The binder covers a mostly helical surface of a DUF4286 family protein from Flavobacteriales, where exposed leucines and aromatic rings lie beside glutamines and a cluster of lysines. It is an antibody Fv, numbered sequentially along each chain. Binder residues are marked heavy or light, and all others belong to the target.

Target sequence: MISTMIIYNVTVSVDKSIVNDWLKWMRNDHVPEIISTKIFNKAQINRLITENDSGHTFAVSYSCKSMKDLHNYQVNYAPLLQQKHFKKFGDKAVAFRTIMEVIDIF

Starting binder: VH: QVQLVQSGAEVKKPGSSVKVSCKASGYTSVLDLYHWVRQAPGQGLEWMGEILSISGSADYNQRFKGRVTITADESTSTAYMELSSLRSEDTAVYYCARIEVTESDYITIWGQGTLVTVSS VL: DIVMTQTPLSLSVTPGQPASISCRSSQSLLDFDGKALLHWYLQKPGQSPQLLIYEASNRASGVPDRFSGSGSGTDFTLKISRVEAEDVGVYYCMQALLYPDTFGQGTKLEIK

Predicted structure:
């Protein structure tokens, strides 16, 4: 069976001093810009709920239909958009990226 | 092929404002990132700010804080830079530049420049 | 702000001879992918700047292979293997790693 859904997940560890600025920018500017590429049909920002005094690590998940679409994003859109993110926050917002195939939904 | 055409030269008095336009023609990509860079006579290049036209998100060099406003009109493929409270040291050629970055390429296209002269 | 320092500020070269321009940044220009976000521009007399080298070592489209860039971290070099008359102008390095983008002071290249 060929998978019809891919999740491009970006886990971001955000410095406490800029969390509010980062969330505002992600919500108002960056996530909308990524959606505007027409590659992803859904985006979700989740805060990791961990031990006390934690709350500055986030999982930003983008859903698309195929690896072909994700490769198009990675080649033509990601370089500029990732550079903008880094230009704004530098190493105070460190991203880890994973690509996941949706196996089942219940 | 993309070309950037800027508005014509201007002569301004101190304390006034100037608005320079930068129109893109030819094929344009979805992500239109415009930079504004100025060059005073006999001097080097100074980055003023940028705008991503699809989001309207602008970022500025804090050196110009409060005096520069960068906007874009996506429907006309035109970016604008407005500099207020002009001083004689703002006399310069103002350039717009368009940047496209892909995994394998980095493309920069510059407008022809707009001379702004500030004199009393 | 990241400070970009170019040396020399002026260079006079006999045609056919090599030229080398140094650019140093006040901090590393490597992004998280290991790319150096350092670019070289040439501004010929009376013209707008044009991109020569992007990401430290990649020639832009249409740039002759006598131009090469090298370096990493904080130290970068632009080399011209054989200078030609058309190479006259001012060379700028620029960092695009962090806002604001910043340029070196420029290196004026002249033919002797």
């Amino acid at each position: 069976m060929i998978s019809t859904m891919i999740i491009y997940n970006v886990t971001v560890s955000v410095d406490k001093s800029i969390v509010n600025d980062w969330l505002k920018w992600m919500r108002n500017d960056h996530v909308p810009e990524i959606i505007s590429t027409k590659i992803f049909n859904k985006a979700q920002i989740n805060r990791l709920i961990t031990e006390n005094d934690s709350g500055h690590t986030f999982a930003v998940s983008y859903s698309c239909k195929s690896m072909k679409d994700l490769h198009n994003y990675q080649v033509n859109y990601a370089p500029l958009l990732q550079q903008k993110h880094f230009k704004k926050f530098g190493d105070k917002a460190v991203a880890f990226r994973t690509i996941m195939e949706v196996i089942d939904i219940f | 092929q993309v070309q950037l055409v800027q508005s014509g030269a201007e002569v301004k008095k101190p304390g006034s404002s100037v608005k320079v336009s930068c129109k893109a023609s030819g094929y344009t990509s979805v992500l239109d990132l415009y930079h504004w860079v100025r060059q005073a006579p006999g001097q080097g290049l100074e980055w003023m700010g940028e705008i991503l036209s699809i989001s309207g998100s602008a970022d500025y060099n804090q050196r110009f804080k409060g005096r520069v406003t960068i906007t874009a009109d996506e429907s006309t493929s035109t970016a604008y830079m407005e500099l207020s409270s002009l001083r004689s040291e703002d006399t310069a050629v103002y350039y717009c530049a368009r940047i496209e970055v892909t995994e394998s390429d980095y493309i920069t296209i510059w407008g022809q420049g707009t001379l702004v002269t500030v004199s009393s | 702000d990241i400070v970009m320092t170019q040396t020399p500020l002026s260079l006079s070269v006999t045609p056919g001879q090599p030229a080398s321009i140094s650019c140093r940044s006040s901090q590393s220009l490597l992004d998280f992918d290991g790319k150096a976000l350092l670019h070289w521009y040439l501004q010929k007399p009376g013209q707008s700047p044009q991109l020569l080298i992007y990401e430290a070592s990649n020639r832009a489209s249409g740039v002759p292979d006598r131009f090469s860039g090298s370096g990493s971290g904080t130290d970068f070099t632009l080399k011209i293997s054989r200078v030609e008359a058309e190479d006259v102008g001012v060379y700028y390095c620029m960092q695009a790693l962090l806002y604001p983008d910043t340029f070196g002071q420029g290196t004026k290249l002249e033919i002797k």

All structures and binding effects here are computed, and only experiments could confirm them. Each variant is compared with the reference, the best design so far, which is initially the starting binder.

Heavy T102R replaces a CDR-H3 threonine that only grazes Val75, Asn76 and Pro79. Given this substitution, the binder is predicted to bind worse. The arginine merely brushes Asn76, although heavy Ser57 gains a hydrogen bond to Lys84 and heavy Glu103 a backbone hydrogen bond to Asn76. These contacts do not explain the decline.

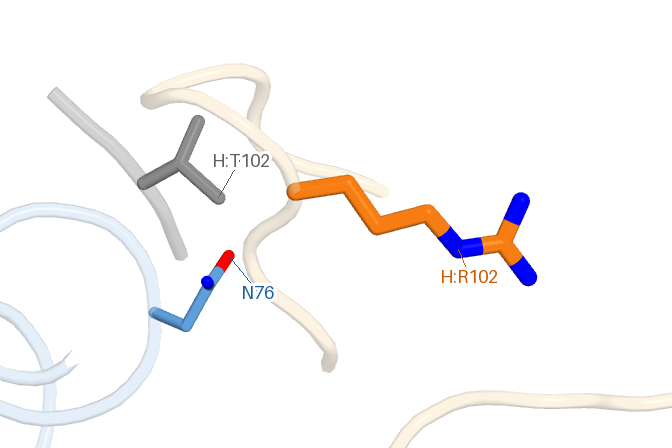
Heavy T102R near target Asn76, with the old binder laid onto the new pose, the old side chain gray, the new one orange and the target blue. These views use one predicted model apiece and draw its polar contacts as dashes; the discussion ignores those that don't recur across predictions.

Heavy E50Q removes the charge from a CDR-H2 glutamate that forms a salt bridge with Lys87. Judged against the reference, this variant's predicted hold is looser. It cannot be placed reliably on the target, so its contacts are unknown. Because glutamine is nearly the same size as glutamate, the lost attraction to the lysine is the likely cause.

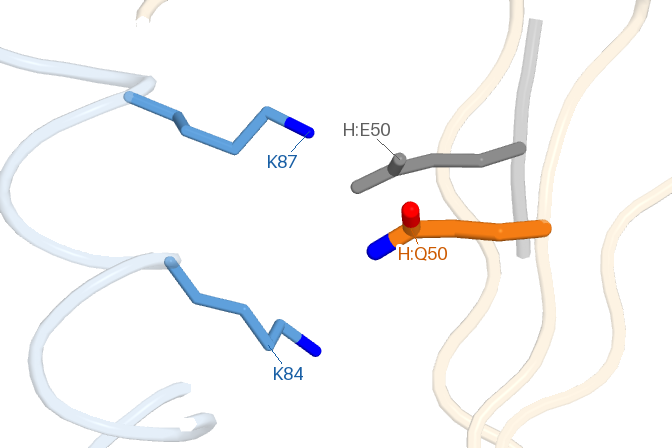
Heavy E50Q with target Lys84 and Lys87.

Heavy L31Y puts an aromatic ring in place of a CDR-H1 leucine that rests against Tyr77, Leu80 and Leu81. The modelled interface is plausibly far less stable, and no dependable bound arrangement emerges. This hydrophobic patch may lack room for a broad, rigid ring with a polar tip.

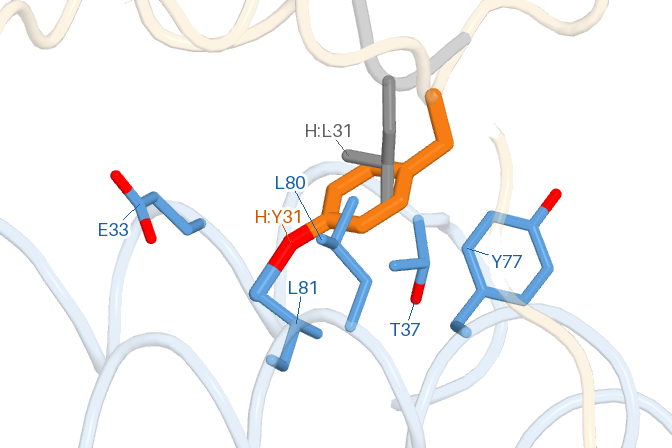
Heavy L31Y with target Glu33, Thr37, Tyr77, Leu80 and Leu81.

Heavy E103T changes a CDR-H3 glutamate that lies against Val75 and shares a backbone-to-backbone hydrogen bond with it. Predicted binding moves sharply downward. The variant's position on the target is uncertain. Threonine could in principle make the same backbone bond, so the lost charge or length, or the effect of a branched side chain on the loop, may be responsible.

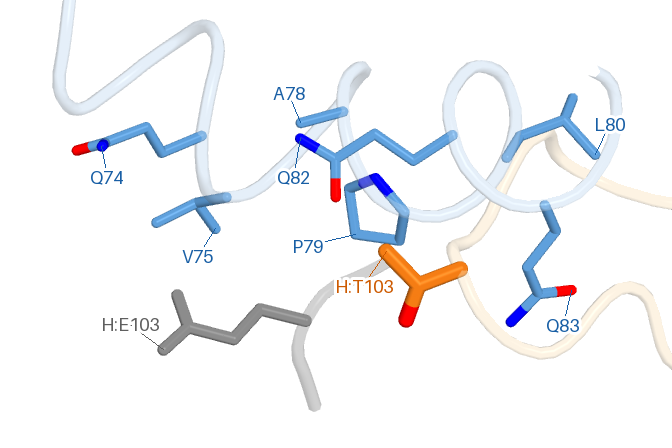
Heavy E103T laid onto the earlier design's pose, with target residues including Val75, Pro79 and Gln82.

Light L97E introduces an acid at a CDR-L3 leucine that contacts Phe86. With this substitution, the binder is expected to bind about as well as before, and the reference stands. Glutamate still leans on Phe86, while neighbouring light Leu98 loses its contact with the ring. The methylene groups of glutamate may supply enough of the nonpolar surface that leucine offered.

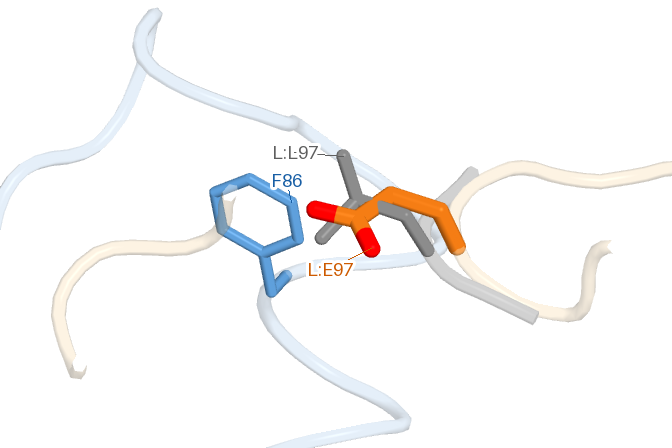
Light L97E with target Phe86.

Heavy V101Q + T102P alters adjacent CDR-H3 residues: the valine sits against Pro79 and Leu80, and the threonine skims Val75, Asn76 and Pro79. The computed hold is much looser than that of the reference. No trustworthy structure is available to show why. A polar amide may suit the nonpolar patch poorly, and proline may constrain the loop, but this variant cannot separate the two effects.

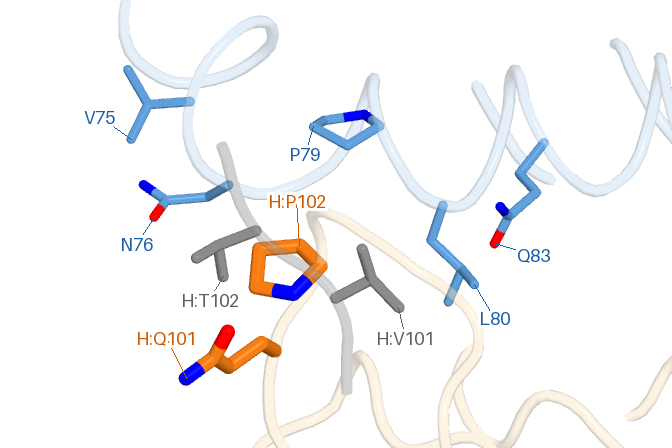
Heavy V101Q + T102P with target Val75, Asn76, Pro79, Leu80 and Gln83.

Heavy T102P + E103D places proline at the same lightly engaged threonine and shortens the glutamate that meets Val75. The resulting interface is predicted to be less stable. Proline only brushes Asn76. Aspartate stays against Val75 but trades the backbone bond with that residue for one to Asn76. Since the charge is preserved, shorter reach or altered loop geometry is a possible cause.

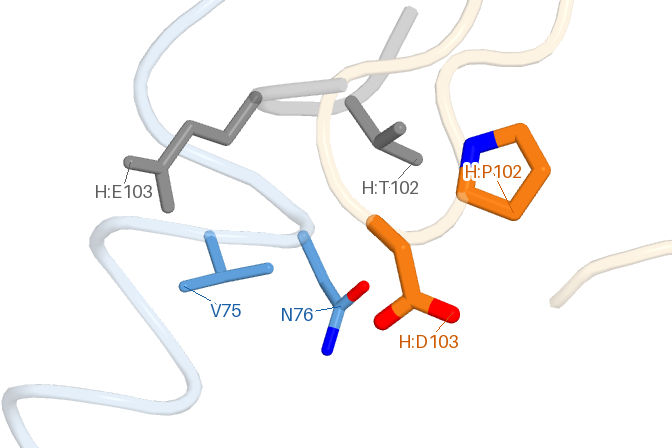
Heavy T102P + E103D with target Val75 and Asn76, the old binder laid onto the new pose.

Heavy S57W + light L98W enlarges a CDR-H2 serine at the fringe of Trp25, Asp29, Glu33 and Lys84, along with a CDR-L3 leucine lying against Phe86 and Lys87. The direction of predicted binding is steeply downward. The complex cannot be modelled with confidence. Either indole might crowd the interface, and neither can be singled out.

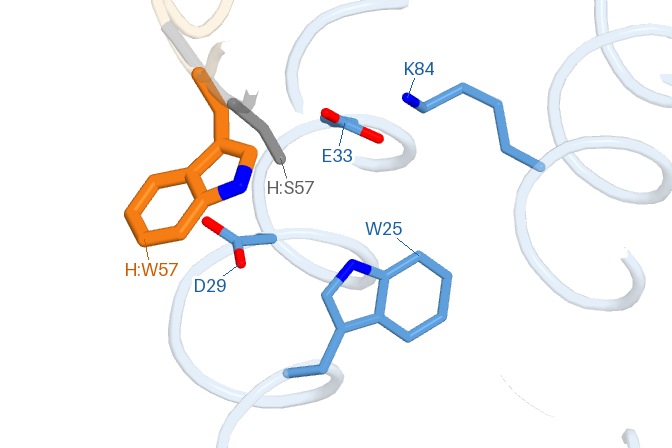
Heavy S57W with target Trp25, Asp29, Glu33 and Lys84.

Heavy E103M + light L97W replaces the glutamate at Val75 and a leucine at Phe86. Given both substitutions, the binder is predicted to bind far worse, and its contacts remain unresolved. As with heavy E103T, removal of the acid accompanies a large loss, although the bulk of tryptophan could also be responsible here.

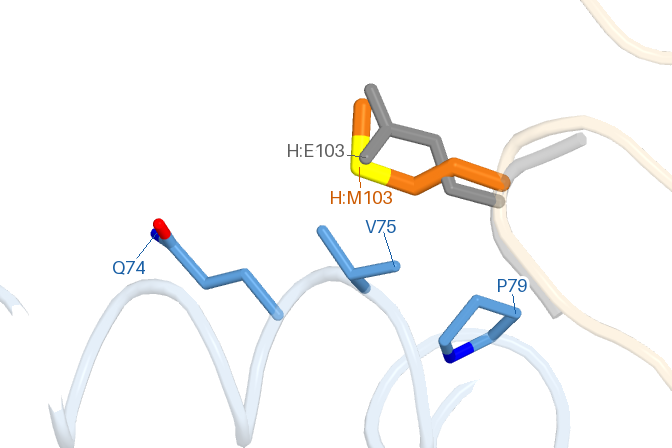
Heavy E103M with target Gln74, Val75 and Pro79.

Heavy L31M + light D33K changes the leucine on Tyr77, Leu80 and Leu81, together with a CDR-L1 aspartate that scarcely reaches Gln82. This variant's predicted hold is firmer, and it becomes the reference, with both substitutions carried forward. Methionine keeps the same hydrophobic partners, lysine hydrogen bonds to Gln82, and light Asp31 comes into contact with Phe86. Flexible methionine probably fits where tyrosine does not, while the length of lysine may bring a donor within reach of the glutamine. The gain cannot be assigned to either alone.

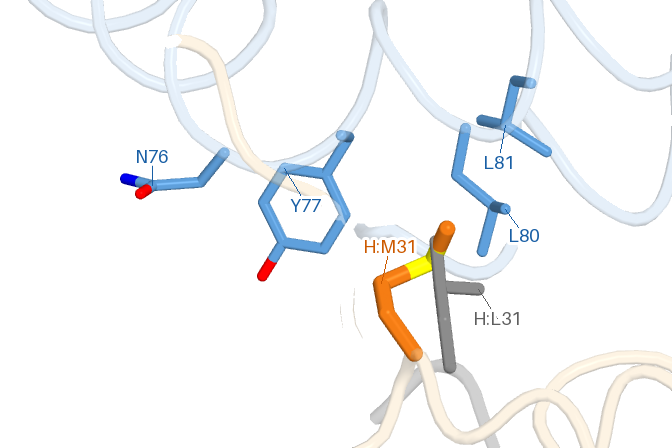
Heavy L31M with target Asn76, Tyr77, Leu80 and Leu81.

Light Y99S removes the ring from a CDR-L3 tyrosine that lies along Lys87 and Lys88 and bonds backbone to backbone with Lys87. The modelled interface is plausibly less stable. Serine retains both interactions with Lys87 but loses Lys88. Heavy Asp59 also loses its salt bridges to Lys84 and Lys88, and light Asp31 leaves Phe86, though heavy Ser57 gains a hydrogen bond to Lys84. The ring may support the aliphatic stems of the lysines and help position their charged ends.

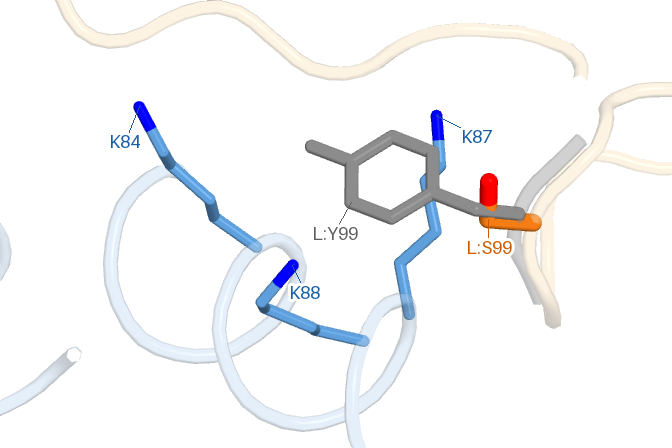
Light Y99S with target Lys84, Lys87 and Lys88.

Light F32D exchanges a CDR-L1 phenylalanine, which contacts Gln82 and Phe86, for a small acid. Predicted binding moves upward, and this variant becomes the reference. Aspartate remains against Phe86, gives up Gln82 and forms no new bond, so the contacts do not account for the gain. A longer-range attraction to basic target residues, such as nearby Arg97, is one possibility.

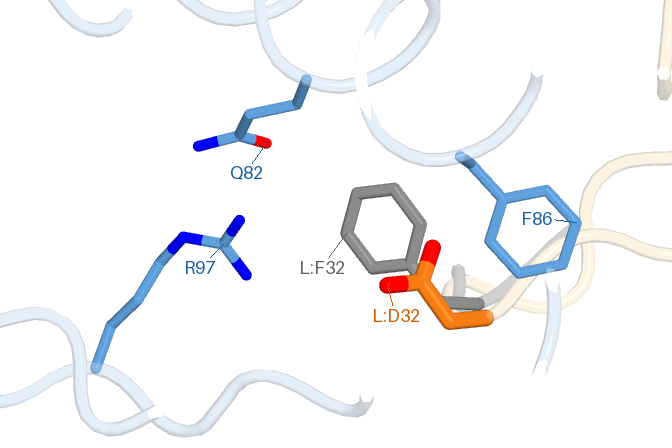
Light F32D with target Gln82, Phe86 and Arg97.

Light L98R puts a long, basic side chain in place of the leucine on Phe86 and Lys87. With this change, the binder is expected to bind much as before, and the substitution is not kept. Arginine preserves that packing, extends to Gly90 and hydrogen bonds to the backbone of Phe86 and Lys87, while light Leu37 gains contact with Gln83. The cost of bringing positive charge near the lysines may offset these additions.

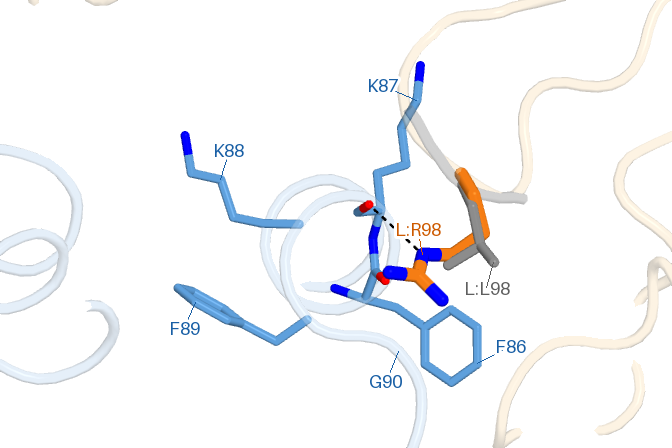
Light L98R with target Phe86, Lys87, Lys88, Phe89 and Gly90.

Heavy T102P, on its own, replaces the threonine that grazes Val75, Asn76 and Pro79. The computed hold is neither clearly firmer nor looser, so threonine stays. Proline lightly touches Asn76 and Leu80, heavy Asp105 gains contact with Gln83, and heavy Glu103 loses both its packing and its backbone bond with Val75. That bond therefore seems dispensable or replaceable. The result also points to heavy V101Q and E103D as the likelier liabilities in the earlier proline pairs, although the reference has since changed.

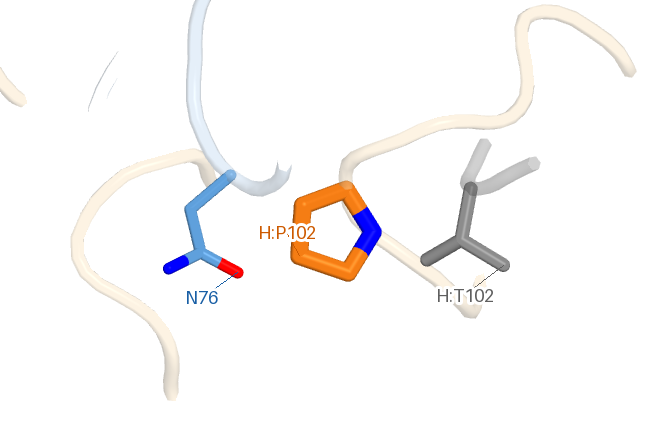
Heavy T102P near target Asn76, with the old binder laid onto the new pose.

Heavy H35D + light D32I changes a CDR-H1 histidine with no persistent target contact and the aspartate now resting on Phe86. The interface is predicted to be less stable, and neither substitution is kept. Heavy Asp35 likewise finds no lasting partner on the target, and light Ile32 leaves Phe86 and only skims Ala95, while heavy Val101 gains contact with Pro79. The loss may come from removing the light-chain acid or from adding a charge near the junction of the two variable domains.

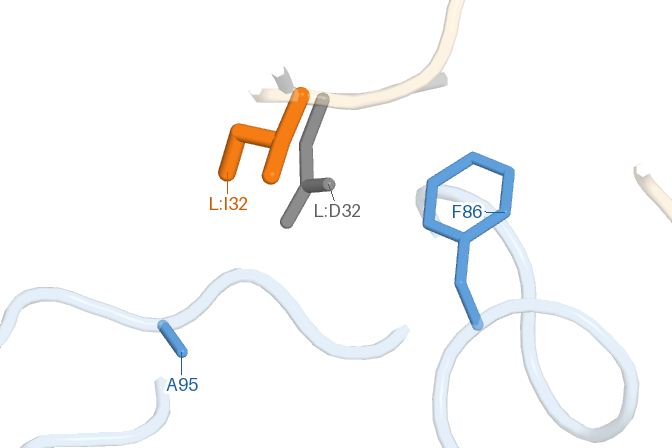
Light D32I with target Phe86 and Ala95.

The best design overall carries heavy L31M + light F32D + light D33K. It is predicted to bind far better than the starting binder, and its interface is modelled with moderate confidence.

Final binder: VH: QVQLVQSGAEVKKPGSSVKVSCKASGYTSVMDLYHWVRQAPGQGLEWMGEILSISGSADYNQRFKGRVTITADESTSTAYMELSSLRSEDTAVYYCARIEVTESDYITIWGQGTLVTVSS VL: DIVMTQTPLSLSVTPGQPASISCRSSQSLLDDKGKALLHWYLQKPGQSPQLLIYEASNRASGVPDRFSGSGSGTDFTLKISRVEAEDVGVYYCMQALLYPDTFGQGTKLEIK

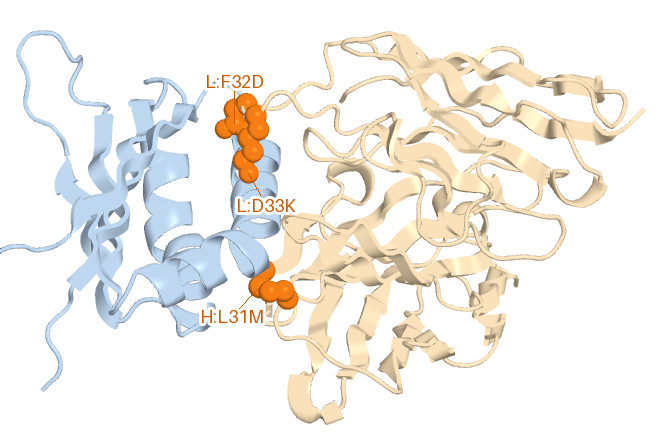
The whole final complex, with the target pale blue, the binder pale orange and the side chains that differ from the start as orange spheres.

The predictions favor a binder that covers the hydrophobic patch with aliphatic side chains and meets the lysines with acids. Tyr77, Leu80 and Leu81 accept methionine or leucine at heavy position 31, with heavy Leu33 and Val101 also covering Leu80. At the lysine cluster, the favored arrangement keeps heavy Glu50 paired with Lys87 and the ring of light Tyr99 along Lys87 and Lys88, beside salt bridges from heavy Asp59 and light Asp101. Glutamate remains the preferred residue at heavy position 103. Near Gln82 and Phe86, the models favor light Asp32 next to light Lys33, although the lysine's benefit is seen only together with heavy Met31.

Light positions 97 and 98 tolerate glutamate and arginine, respectively, and heavy position 102 tolerates proline, all without predicted gain. The predictions argue against tyrosine at heavy 31, arginine at heavy 102, neutralizing heavy Glu50 or Glu103, and removing the ring of light Tyr99. On the weaker evidence of paired substitutions, they also discourage glutamine at heavy 101, aspartate at heavy 35 or 103, isoleucine at light 32, and tryptophan at heavy 57 or light 97 and 98.